# Reading the interface of a minibinder and a NUDIX hydrolase

The target is a NUDIX hydrolase from Burkholderiaceae, possibly one domain of a larger protein. Its site is mostly loops, with some strand and helix, and mixes lysines and arginines with aromatic side chains, alanines and an acidic patch.

Target sequence: MPVYRYCPQCGSPLEVLPHSGRERDACIQPECGFVHWNNPLPVLAAVVEYEGKLLLARNAAWPEKMFALVTGFMERDETPEQGVARELKEETNLDAHSVSLIGVYEFMRKNELIIAYHVQASGTIVLSEELVDYKLVAPEDMRIWSAGTGFAVADWLASRGHPVRFFDRQTGEDIADPRRRDGLGQPGISLQYRP

Starting minibinder, 81 residues: GYLSFKSVKEKIEFLKEARKIVEKEFEKYAKKYGVKTEEDIEKFLDEVTEKLPEINPRYAFVVVWFMIDDDGDLGLEVEPK

Modelled complex:
Amino acid sequence: MPVYRYCPQCGSPLEVLPHSGRERDACIQPECGFVHWNNPLPVLAAVVEYEGKLLLARNAAWPEKMFALVTGFMERDETPEQGVARELKEETNLDAHSVSLIGVYEFMRKNELIIAYHVQASGTIVLSEELVDYKLVAPEDMRIWSAGTGFAVADWLASRGHPVRFFDRQTGEDIADPRRRDGLGQPGISLQYRP
Amino acid sequence: GYLSFKSVKEKIEFLKEARKIVEKEFEKYAKKYGVKTEEDIEKFLDEVTEKLPEINPRYAFVVVWFMIDDDGDLGLEVEPK
Repeated sequence: MPVYRYCPQCGSPLEVLPHSGRERDACIQPECGFVHWNNPLPVLAAVVEYEGKLLLARNAAWPEKMFALVTGFMERDETPEQGVARELKEETNLDAHSVSLIGVYEFMRKNELIIAYHVQASGTIVLSEELVDYKLVAPEDMRIWSAGTGFAVADWLASRGHPVRFFDRQTGEDIADPRRRDGLGQPGISLQYRP
Repeated sequence: GYLSFKSVKEKIEFLKEARKIVEKEFEKYAKKYGVKTEEDIEKFLDEVTEKLPEINPRYAFVVVWFMIDDDGDLGLEVEPK
């Protein structure tokens, strides 16, 4: 079933139809020509360094003890760097002094393209209404989730000479980087690419 | 994203309600099939994603996934698309 049921251009039903070598949600009216390409949404992620530690936050809607990076959708008419600084200010009241690209990461389950930045920040943390908690984690104490933004944290830690420790979702035990483990990924492929 | 909310409070309540539904579905799934691997979790996520819009059409515009907390416990997350 299509994500949208009706064409925003002409109001006719959308159906799953072949377009450009894939099945896509498309208007049934051939003369309309609307296709929902469903391009990945750009997400800005901040690996925030604050007073020598990394900032993680917990969304009000999340289970207790769950923490992740400050993230947000890129807005039209802004650069990614402007957007990541805006998200940081909105969610934590912190001011970004330095914004440096870490890399670009896929998150296919969310249909997202993650653009991740190392952000050096200062100020007084005042959480937005969307956040209920935060923690500051020394880089050497970081344990990394193996999806989306977790790979950005891993790459930044490695670039700074810190240990990179992924954890298993079932056991909580340390595991190898899933992008480079035997049987899960291939050496020589970019850290941002996973077959 | 795809959804709008009248307030941040409404957004939070919406996402919390969706998460509670997902957690209940996970409990049923885990009892019926067991969950031992990442692939088991991914199969659950696929199934619940298809089921959620039947409960509330707005859930077509959320994404479900999971994280592990510092204690190694699974936490299911619901976010707007």

All structures and binding outcomes here are computed predictions, not measurements. Each design is built from, and compared with, the best so far, called the working design.

## The second helix and its basic partners

E42M+M67I+D71L replaces binder E42, which pairs with target R109 and R169; M67, which rests on target M66; and D71, which pairs with target K65. The combination is predicted to be strongly unfavorable for binding. No reliable pose emerges, so lost charge pairing is only a plausible cause.

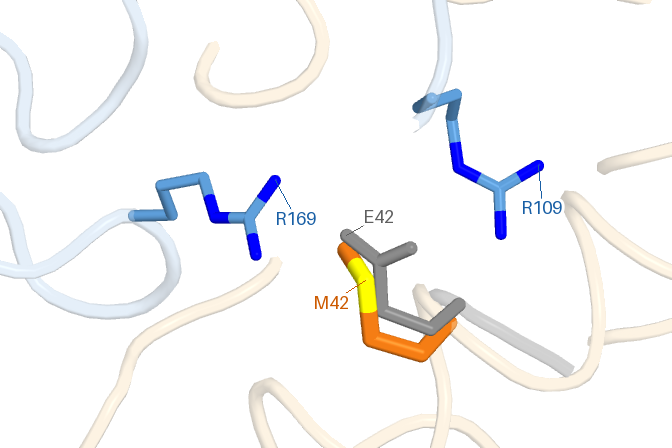
E42M overlaid on the earlier pose near target R109 and R169, with the old side chain gray, the new orange and target residues blue. In every panel, a dashed line is a polar contact in that particular model; the text goes by what most predictions agree on, which may be fewer bonds.

L45D+E79I changes a leucine lying against target R109 and a glutamate paired with target K110. It would seem to leave predicted affinity lower. D45 forms a salt bridge with R109, but I79 finds no lasting partner, and binder E42 and E77 lose their bridges to target R169 and K110. The new pairing apparently cannot cover the losses.

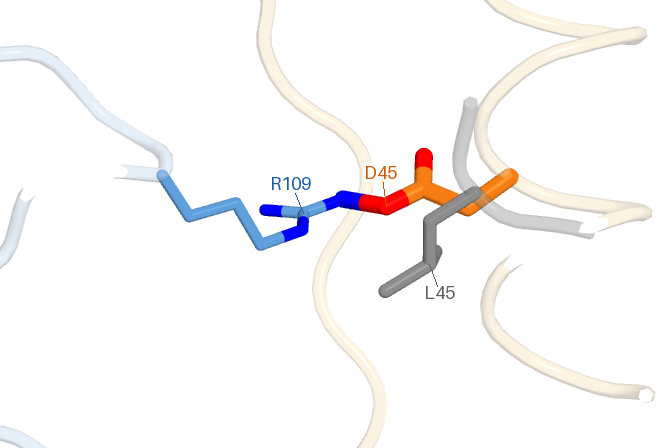
L45D beside target R109.

## Around the first strand and its loop

F61G removes a ring that leans on target Y4. Should it be adopted, the target is expected to be held about equally tightly. Glycine makes no stable contact, suggesting that the ring adds little. The start remains the working design.

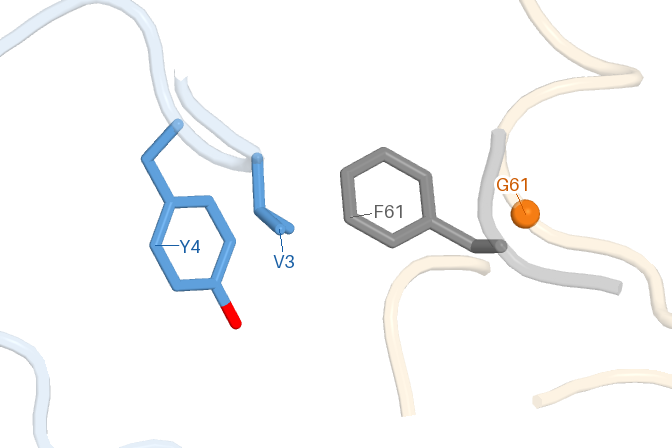
F61G beside target V3 and Y4.

D69N neutralizes an aspartate lying against target K65. Basically, it pushes predicted binding upward, and this becomes the working design. N69 keeps the contact, and binder D70 now also settles against K65. The aspartate had no salt bridge to lose, and the amide may ease repulsion within the binder's acidic loop.

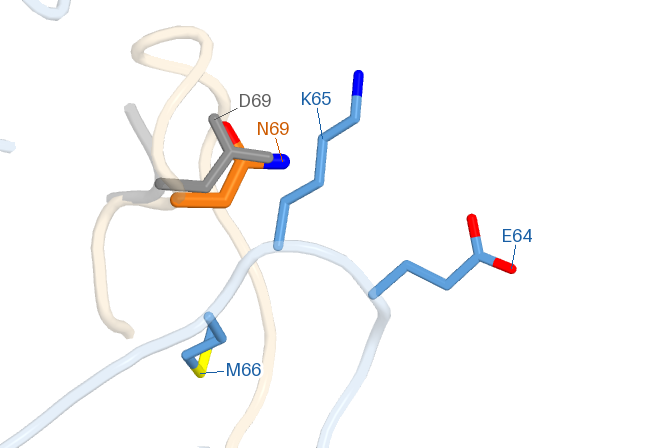
D69N beside target E64, K65 and M66.

D70P replaces a residue that shares a backbone hydrogen bond with target K65, touches target F67 and pairs with target K135. The variant is modelled to associate less readily than the working design. P70 sits against target R143 and F167 instead. Proline has neither a charge nor a backbone NH, which may explain the cost.

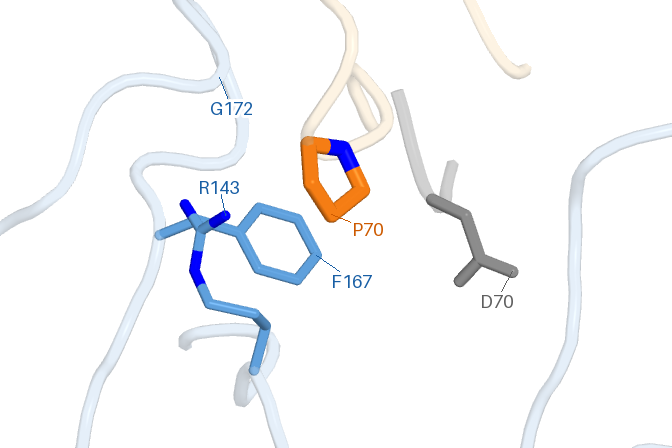
D70P near target R143 and F167, with the old binder overlaid on the new pose.

F66Y+D70P repeats that loop mutation and adds a hydroxyl to a ring that grazes target R169. Its computed affinity, set against the working design, comes out far behind. The binder cannot be placed reliably. Proline, costly alone, probably contributes, but the further drop is unexplained.

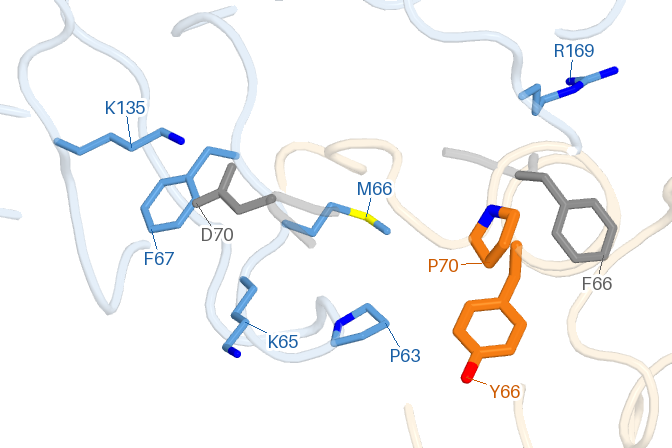
F66Y+D70P overlaid on the earlier pose near target K65, F67, K135 and R169.

## Contacts across the helices and strands

L15V+E38M+L74Q alters binder L15, which touches target A61, along with E38 and L74, which meet target R169 through charge and packing respectively. The set is predicted to be very unfavorable for binding. There is no dependable pose, though weakening both kinds of contact with R169 could matter.

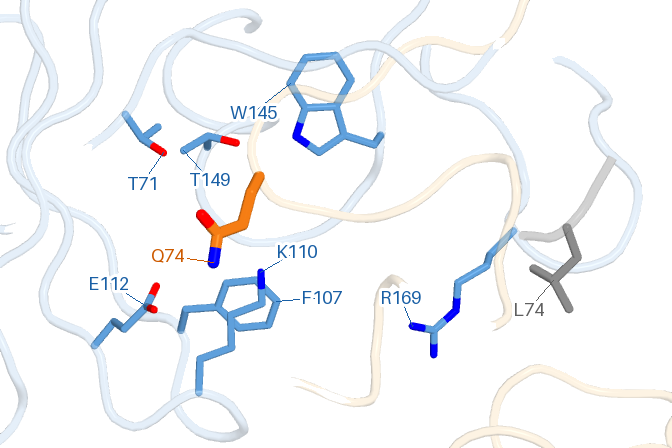
L74Q overlaid on the earlier pose near target F107, K110 and R169.

F66E+D70K puts an acid in place of the ring near target R169 and reverses the charge facing target K135. It would seem to leave modelled affinity much lower. The geometry is uncertain, but lysine may be repelled by this basic surface, and losing the ring may unsettle the strand.

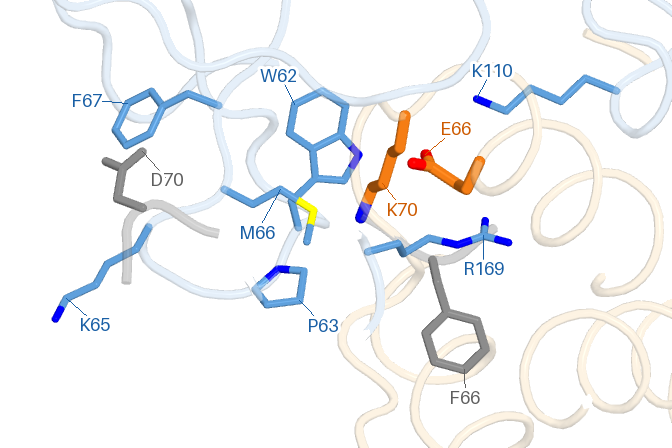
F66E+D70K overlaid on the earlier pose near target K65, F67 and R169.

K16L changes a first-helix lysine that rests on target A61. Were it adopted, the predicted grip would be about as tight as before, and it is not carried forward. Leucine still touches A61, so the charge seems dispensable. Binder R19 gains a hydrogen bond to the backbone of target W62, while binder D70 stops packing against target K65.

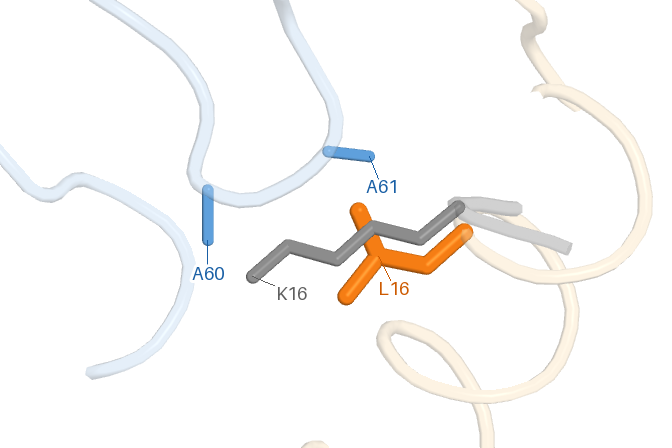
K16L beside target A60 and A61.

W65V+I68R shrinks a tryptophan nestled among target F107, R109, K110, A147 and R169, and replaces an isoleucine against target F167 and R169. Basically, it drives predicted binding sharply downward. No trustworthy pose results. Valine probably cannot fill the tryptophan's space, and arginine may repel R169.

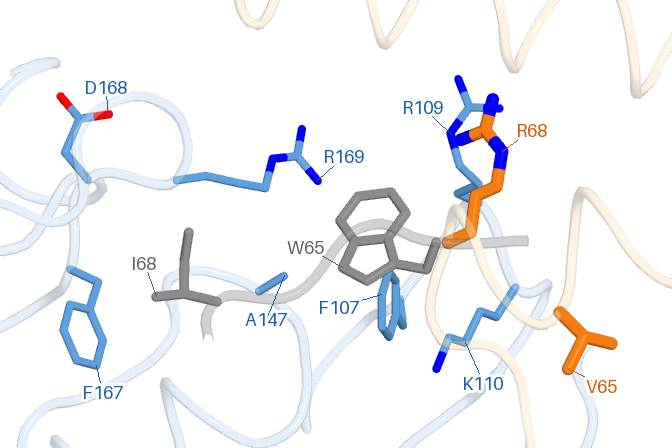
W65V+I68R overlaid on the earlier pose near target F107, R109, K110, F167 and R169.

K36S+F61I+W65Y changes that same tryptophan, the ring on target Y4, and a lysine whose backbone bonds to target Q170. This variant is expected to associate far less readily. S36 keeps the backbone bond, I61 leaves Y4, and Y65 reaches only target F107 and K110. Binder E77 also loses its bridge to K110. Since F61G was tolerated, the smaller ring at 65 is the likeliest cause, though it is not tested alone.

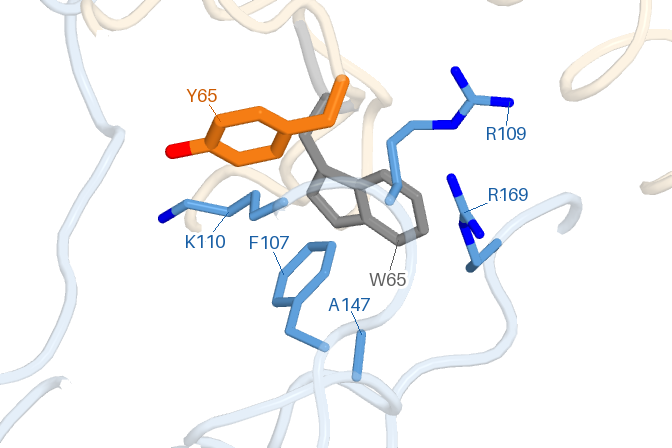
W65Y among target F107, R109, K110, A147 and R169.

R19N+L74K shortens an arginine that bonds to the backbone of target A61 and touches target P63, and puts a charge where leucine meets target R169. Its computed affinity comes out well behind the working design's. The pose is unresolved, but asparagine may fall short of that backbone, and lysine may suit R169 poorly.

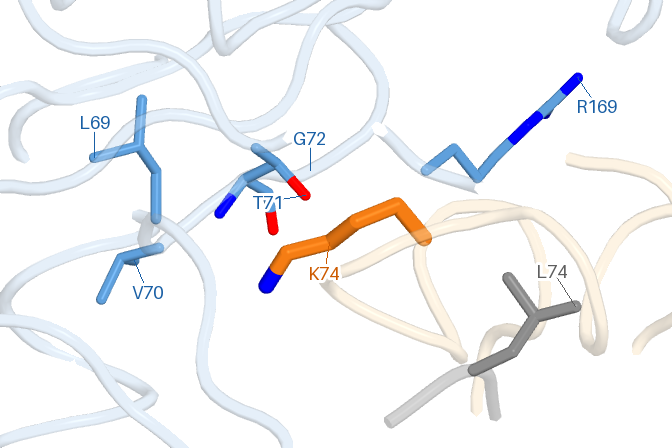
L74K overlaid on the earlier pose near target L69, T71 and R169.

I12R+D46Q+D71Y replaces an isoleucine on target A60 and aspartates paired with target R109 and K65. The prediction is strongly unfavorable for binding. With no credible pose, crowding at A60 and lost salt bridges both remain possible reasons.

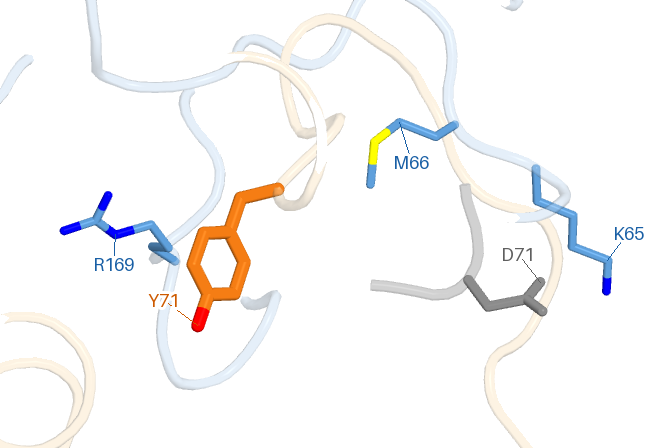
D71Y overlaid on the earlier pose near target K65, M66 and R169.

## The two strands and their neighbors

D71F+E77I removes the acid paired with target K65 and another that touches target W62 and pairs with target K110. It would seem to leave predicted affinity far lower. The binder has no well-defined placement. Trading both charges for hydrophobic groups may suit these lysines badly, but the two effects cannot be separated.

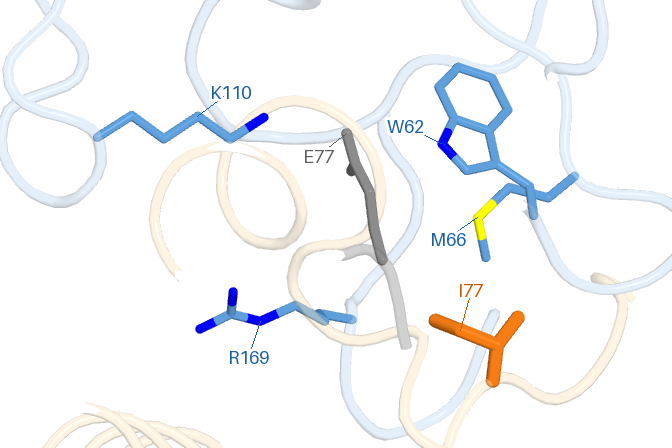
E77I overlaid on the earlier pose near target W62 and K110.

F66Y+I68Y+E77I changes the ring grazing target R169, the isoleucine on target F167 and R169, and the glutamate at target W62 and K110. Should it be adopted, the target is predicted to be held more tightly, so all three join D69N in the working design.

Y68 lies against R169, I77 stays on W62, and Y66 has no persistent contact. Binder W65 and E79 also reach W62, and this packing may outweigh contacts lost at target A147, F67 and K65. No single mutation can take the credit. F66Y and E77I both appeared in much poorer designs, so their companions evidently matter.

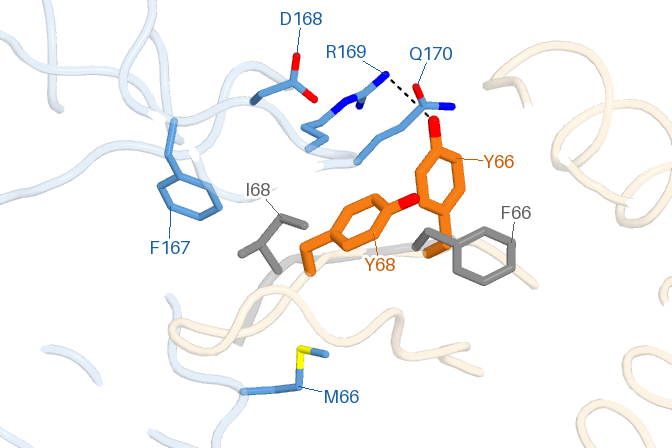
I68Y and F66Y near target F167, R169 and Q170.

F61D+D70E puts an acid in place of the ring on target Y4 and lengthens the acid paired with target K135. Basically, it moves computed binding upward, and both mutations are kept. D61 touches Y4 and hydrogen-bonds to it, while E70 pairs with target R143 and lies against target F167. Binder Y66 and M67 gain contacts with target R169 and W62 respectively, though binder D71 loses its bridge to target K65. The new hydrogen bond, glutamate's longer reach, or both could be responsible.

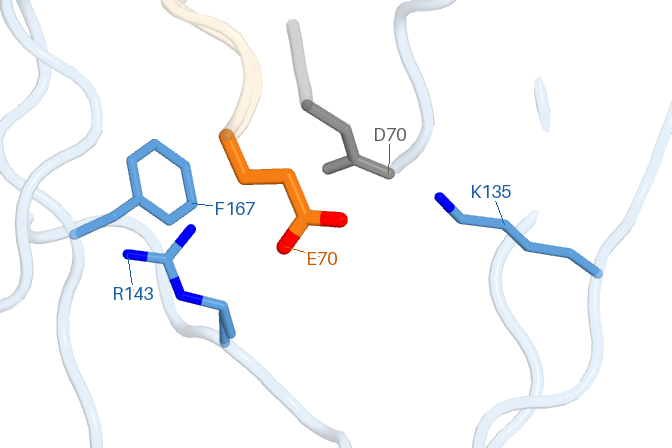
D70E near target K135, R143 and F167.

## The whole interface

The best design overall carries F61D+F66Y+I68Y+D69N+D70E+E77I. It is predicted to bind far better than the start, with a confidently modelled interface.

Its sequence: GYLSFKSVKEKIEFLKEARKIVEKEFEKYAKKYGVKTEEDIEKFLDEVTEKLPEINPRYADVVVWYMYNEDGDLGLIVEPK

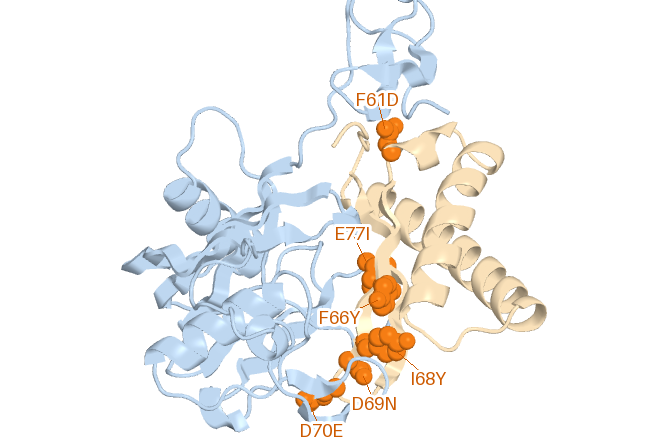
The final complex, with the target pale blue, the binder pale orange and side chains that differ from the start as orange spheres.

The predictions favor a large aromatic core with acids around it. Binder W65 spans target W62, F107, R109 and K110, and hydrophobic M67 and I77 help cover W62. In the final model, binder Y66 and Y68 lie against target R169 and hydrogen-bond to target R169 and Q170 respectively.

Acids at binder positions 38, 42, 46, 70 and 79 meet the target's arginines and K110, with binder L45 packed against target R109. Position 69 does better as a neutral amide, which ends up bonded to the backbone of target K65. Position 61 needs no ring and can offer target Y4 a hydrogen bond. On the first helix, I12 and L15 cover the target's alanines, R19 bonds to its backbone, K11 pairs with target E130, and position 16 accepts lysine or leucine.

The predictions disfavor proline at binder position 70. They also argue against smaller side chains at 65, hydrophobic or aromatic ones at 71 and polar ones at 74, although those warnings rest on designs with several mutations at once.